# Designing a minibinder for CheW, swap by swap

The target is the chemotaxis protein CheW from Planctomycetota.

Target sequence: MQAVLEQKRKSDISTGSSHEGKYLTFVLCGEEYGIEILKVREIIGIMNITPVPQTPGHIKGVINLRGKVIPVIDLRSKFGFQEATHTKETCIIVVEVQHILTGVIVDTVSEVLDVNAEELEASPHFGNGVNTEMFLGMAKIKDKVKILLDIDKVLGTEDISAVESLAS

Starting binder: QSIIEIRLDELTERFNALMRYRRESKGFYLPDYGDEEMSEEDYFFQEMLRAFFESFDILVELLNQ

In silico complex, binder last:
Amino acid sequence: MQAVLEQKRKSDISTGSSHEGKYLTFVLCGEEYGIEILKVREIIGIMNITPVPQTPGHIKGVINLRGKVIPVIDLRSKFGFQEATHTKETCIIVVEVQHILTGVIVDTVSEVLDVNAEELEASPHFGNGVNTEMFLGMAKIKDKVKILLDIDKVLGTEDISAVESLAS
Amino acid sequence: QSIIEIRLDELTERFNALMRYRRESKGFYLPDYGDEEMSEEDYFFQEMLRAFFESFDILVELLNQ
């Protein structure tokens, strides 16, 4: 009895608080998002993207980053937002997604933010069902909400397959 | 809080100060990567960003040992 109750309590605590940590925040369509900083490898400006035919529209092609071929994805397109003309603030965030370096285009990068348990919203499933897998949760800081992404899950199975073939 | 965790927090504060300085002085501007004609200031900013992530990874590796 006691051991079962302790194991249940430990499981509940671990599940409910695992999303604390440092996040790189950025902007898409006026809303702030965050990616776990440990998933980020580099931030660079826009560079020439070589299109690759027969990829989903949000996969813009590849870049040559110091000799490495890195696929690039437009997060606005991935989320179904209207594409925007690139500006001087447009960035590529280089992340490691399932052991593959992938660039993601964002409107601008903001800061590295510490997210504590008190700032996490207790709505991990959002009640939607289909798209809750891509969110770690939300952080509420000074009455503003930041959407915390699980960058590993933002890409669907078809996207992962395409990214793997391009990074070779 | 360990010494390595304190250094991670200090590194984070320096990064955020760099980003604020850049945004306040020039508006946020990250030059096109690989532009050989970029100014020395833009090149230095880009190198500081790279150095942050390299330093951050090293500290995290030390913390996990």

All structures and changes in binding described here are computational predictions, and none has been checked by experiment.

## N16V and F28N

What happens when the starting binder, our first template, takes the swaps N16V and F28N? The predicted effect is strongly negative. In the template, N16 on helix 1 hydrogen-bonds to the backbone of target V112, while F28 in the loop rests against target E89 and C91. Valine's side chain cannot form that bond, a plausible cost, but the design cannot be placed reliably on CheW.

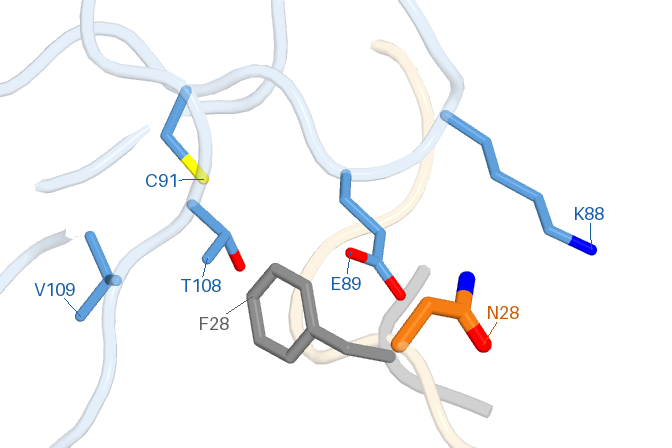
F28N near target E89 and C91, with the old side chain gray, the new one orange and target residues blue. Dashes in these pictures mark polar contacts in a single prediction; the description keeps to bonds found in a majority of the models.

## F28G and Y33E

How does the loop respond to F28G and Y33E? The pair is predicted to be roughly neutral, so the template stays. G28 only grazes target K88 and E89. E33 gives up tyrosine's packing on target I44 and M47 and the backbone bond to I46, but forms a salt bridge with target R66, which may compensate.

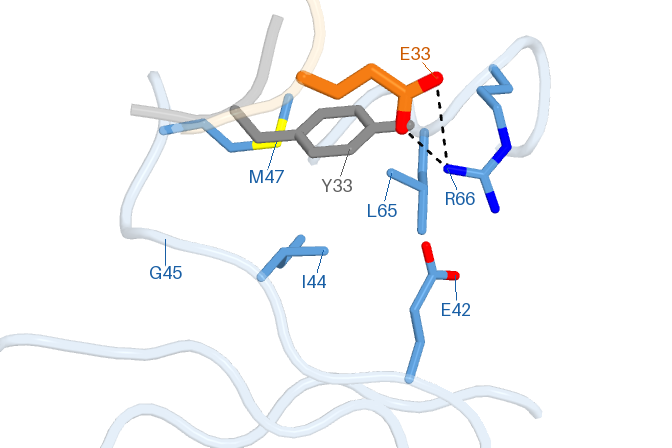
Y33E beside target I44, M47, L65 and R66.

## N16Y and L30T

What do N16Y and L30T bring? This design is a far poorer predicted binder, with no dependable placement. The template's L30 covers target I44 and G45, which smaller, more polar threonine may do less well. Tyrosine may also be too long to reproduce N16's bond to target V112.

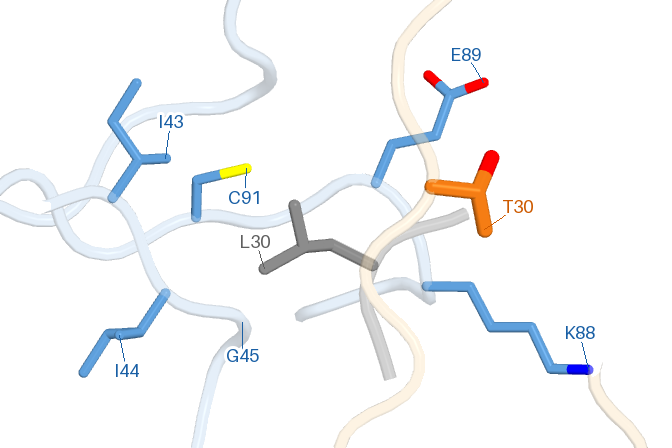
L30T near target I44, G45 and K88.

## F15A and F53S

Do F15A and F53S change the picture? They are predicted to be strongly deleterious. Binder F15 lies against target L24, E111 and V112, and F53 on helix 2 spans target I37 and V40 through I43. No trustworthy complex emerges, probably because two short side chains cannot cover the surface the rings buried.

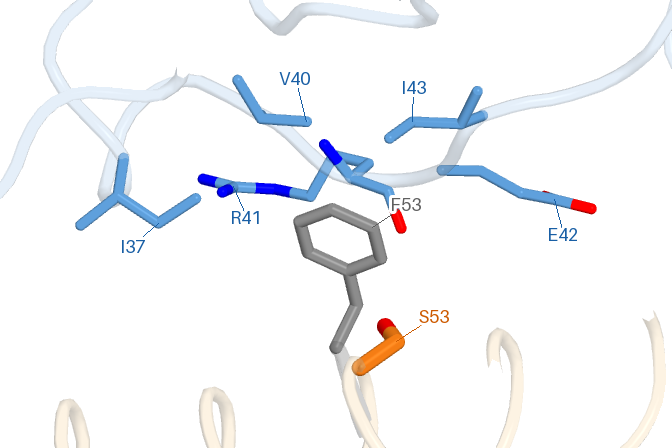
F53S, laid onto the template's pose, near target I37 and V40 through I43.

## F15D, F28V and Y33S

What about F15D, F28V and Y33S together? The predicted effect is strongly negative, and the binding position is uncertain. Three aromatic contacts go at once, and aspartate would put a negative charge beside target E111 and nonpolar L24 and V112. That mismatch may contribute, though no swap is isolated.

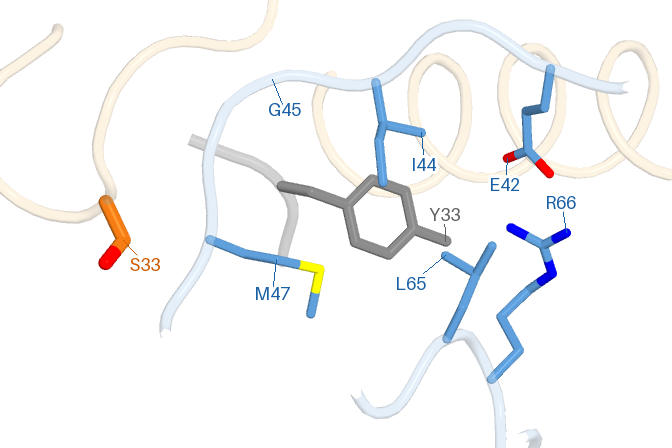
Y33S, overlaid on the template's pose, near target I44, M47 and R66.

## Y33I and F53Y

How does the binder fare with Y33I and F53Y? It becomes a much poorer predicted binder. I33 keeps none of tyrosine's steady contacts around target M47. Y53 hydrogen-bonds to the backbone of target I43 but packs only against E42, suggesting that its hydroxyl keeps the ring from settling as phenylalanine does.

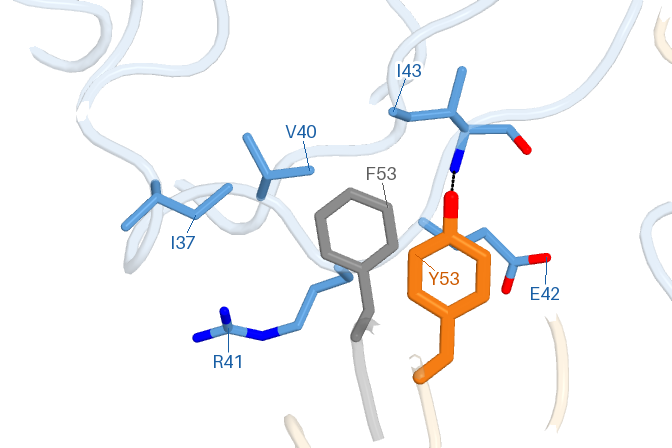
F53Y beside target V40, E42 and I43.

## L30V and F53Y

What if F53Y comes with L30V instead? This pair is predicted to be strongly deleterious too. V30 touches target G45 and C91 but loses I44 and the backbone bond to K88. Y53 again retains only target E42 for packing, which casts suspicion on the shared swap without proving it responsible.

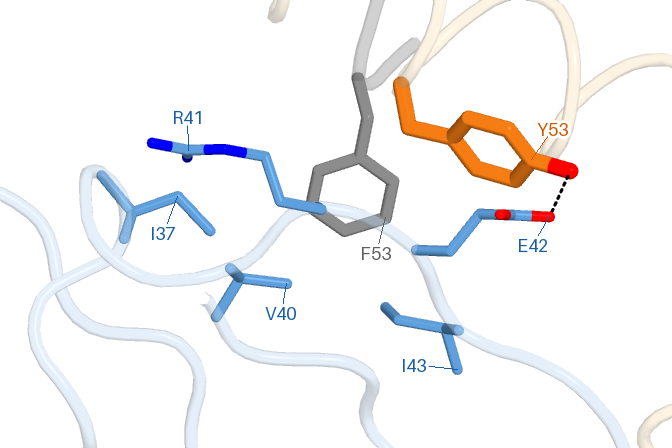
F53Y with target I37, R41 and E42.

## F56L and V60I

Farther along helix 2, what do F56L and V60I do? The predicted effect is positive, and this design becomes the template. L56 keeps target I37 while releasing K22 and L38, and I60 extends from target L38 to R41. Binder L63 now reaches target L38, and binder L8 and T12 meet target K22. Redistributing bulk may let both helices sit more comfortably.

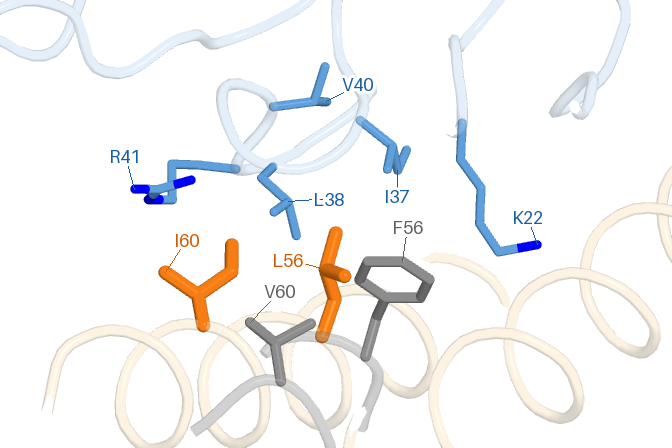
F56L and V60I near target K22, I37, L38 and R41.

## F28G and Y33P

Back in the loop, how do F28G and Y33P compare? They give a better predicted binder, and both join the template. G28 leaves target C91. P33 keeps the packing on target I44, M47 and L65, though the hydrogen bonds to I46 and R66 go. Binder P31 gains a backbone bond to target G45, while binder D32 and L49 meet target M47 and I43, respectively. Since F28G also appeared in the neutral design, on an earlier template, proline's shaping of the loop is a plausible cause.

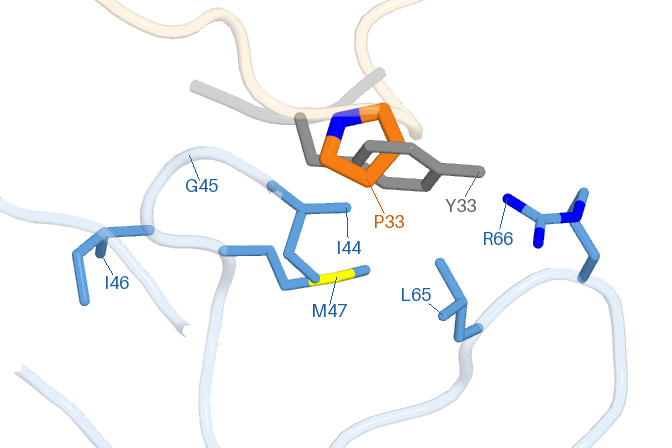
Y33P beside target I44, M47 and L65.

## D9L, L56V and L63V

What follows from D9L, L56V and L63V? The predicted effect is negative. Leucine cannot keep D9's salt bridge to target K22, V56 loses target I37, and V63 falls away from target L38. A new salt bridge between binder D57 and target R41 apparently does not cover these losses.

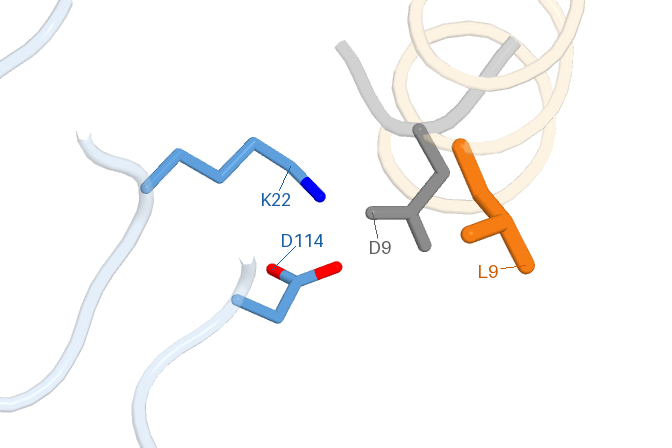
D9L near target K22 and D114.

## L30I, E54R and I58E

Where do L30I, E54R and I58E lead? They are predicted to be beneficial, and all three enter the template. Position 30 moves from target I43 and I44 to I44, G45 and C91, perhaps a better fit for isoleucine's branching. Positions 54 and 58 have no lasting target contact before or after, so contacts cannot explain any part they play.

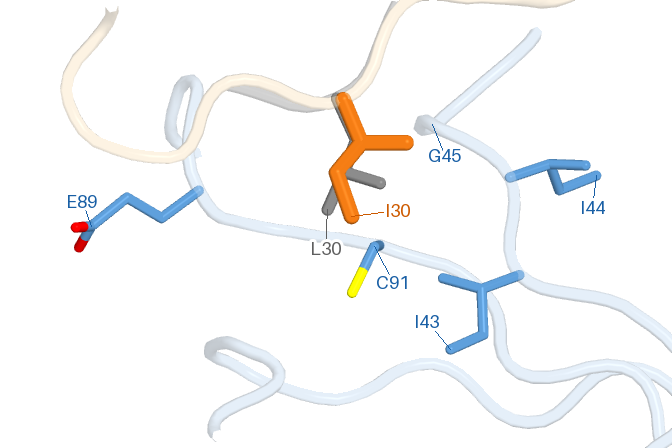
L30I among target I43, I44, G45 and C91.

## P33V and L63M

Do P33V and L63M make a difference? The design is a poorer predicted binder. M63 touches target L38 as leucine did, whereas V33 keeps target I44 and L65 but loses M47. That loss, along with a less constrained loop, may account for the decline.

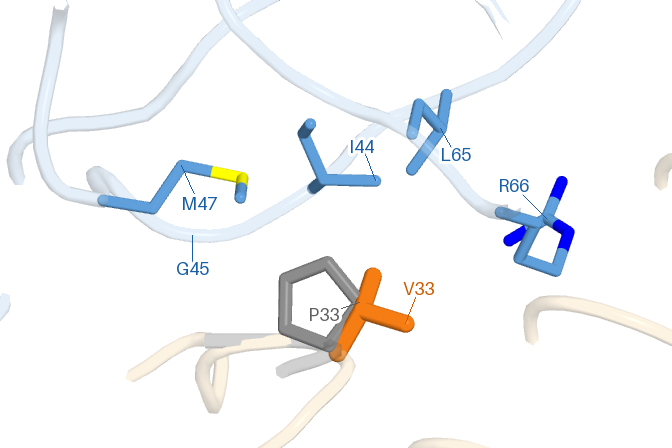
P33V near target I44, M47 and L65.

## D9W, G27R and R50E

What happens when D9W, G27R and R50E rearrange the charges? The predicted effect is strongly negative. W9 forfeits the salt bridge to target K22, and R27 loses glycine's faint touch on target E89. E50 removes a like-charge pairing with target R66, but loses the packing there and forms no salt bridge. Binder P33 also leaves target M47 and L65, suggesting a disturbed loop.

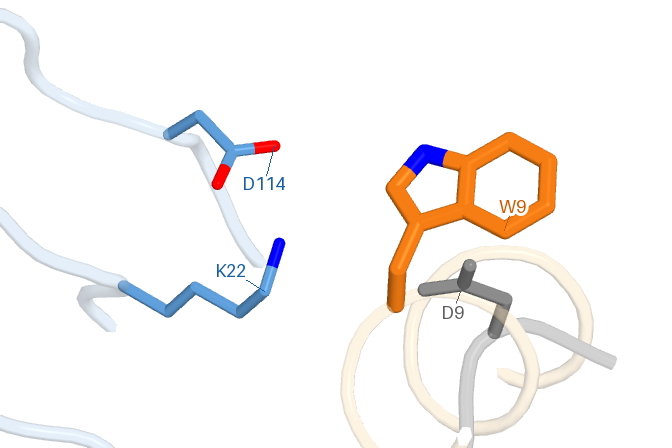
D9W beside target K22 and D114.

## F15M and I30W

How does CheW receive F15M and I30W? The pair is predicted to be deleterious. W30 trades target I44 and G45 for I43, V109 and a backbone bond to K88. M15, however, holds none of the ring's contacts with target L24, I43, E111 and V112, which may outweigh any gain.

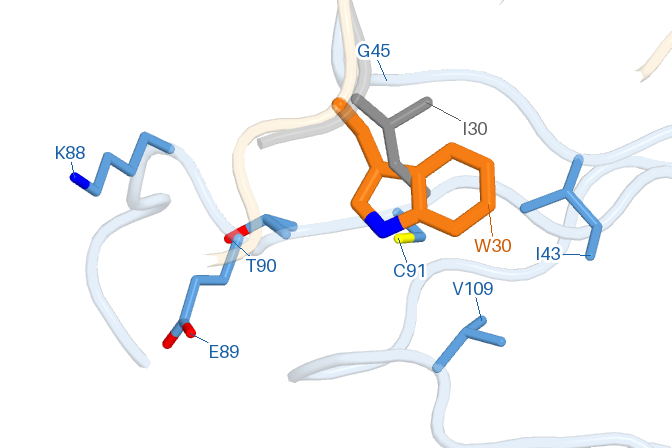
I30W near target I43, K88, C91 and V109.

## N16I, F53V and I60V

What comes of N16I, F53V and I60V? The result is a far poorer predicted binder. I16 still touches target V112 but cannot hydrogen-bond to it, and V53 loses target V40 and I43. V60 remains on target L38, so the first two swaps seem the likelier causes.

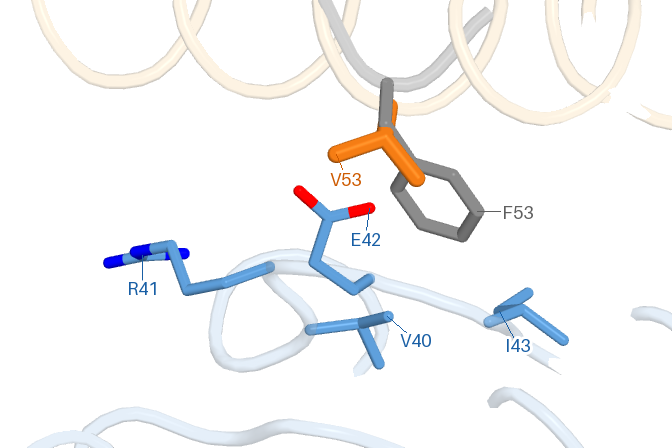
F53V beside target V40 through I43.

## L8A, L49E and I60W

And what of L8A, L49E and I60W? They are predicted to be strongly deleterious. A8 and E49 only brush target K22 and I43, respectively, where the leucines packed. W60 adds target E96 and a hydrogen bond to the backbone of target L38, but the binder shifts and its F15 loses target L24, I43 and E111. Tryptophan's bulk and the lost leucine contacts may both drive that movement.

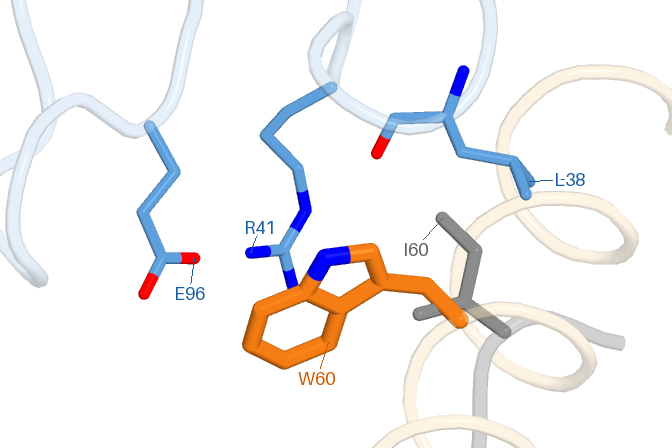
I60W near target L38, R41 and E96.

## What CheW asks of a binder

The best design carries F28G, L30I, Y33P, E54R, F56L, I58E and V60I. It is a far better predicted binder than the start, with a confidently modelled interface.

Final binder: QSIIEIRLDELTERFNALMRYRRESKGGYIPDPGDEEMSEEDYFFQEMLRAFFRSLDELIELLNQ

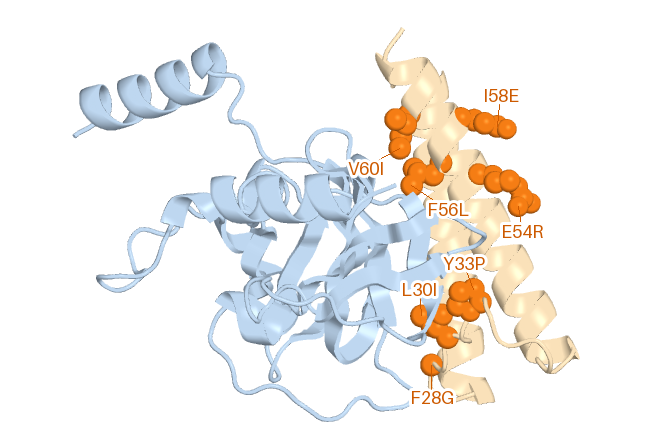
The final complex, with CheW pale blue, the binder pale orange and side chains that differ from the start as orange spheres.

The predictions favor phenylalanine at binder positions 15 and 53, covering the target around L24 and V112 and along V40 through I43. They also favor keeping two polar links, from binder N16 to the backbone of target V112 and from binder D9 to target K22. The loop does best with compact, nonpolar I30 and P33 against target I44 and its neighbors, and needs no ring at position 28. On helix 2, the medium-sized aliphatic residues L56, I60 and L63 suit target I37 and L38.

Because every design combines swaps, these preferences are inferences. Within that limit, the predictions argue against replacing either phenylalanine, even with tyrosine at 53, trading the polar links for hydrophobic side chains, shortening 56 and 63 to valine, or placing tryptophan at 60.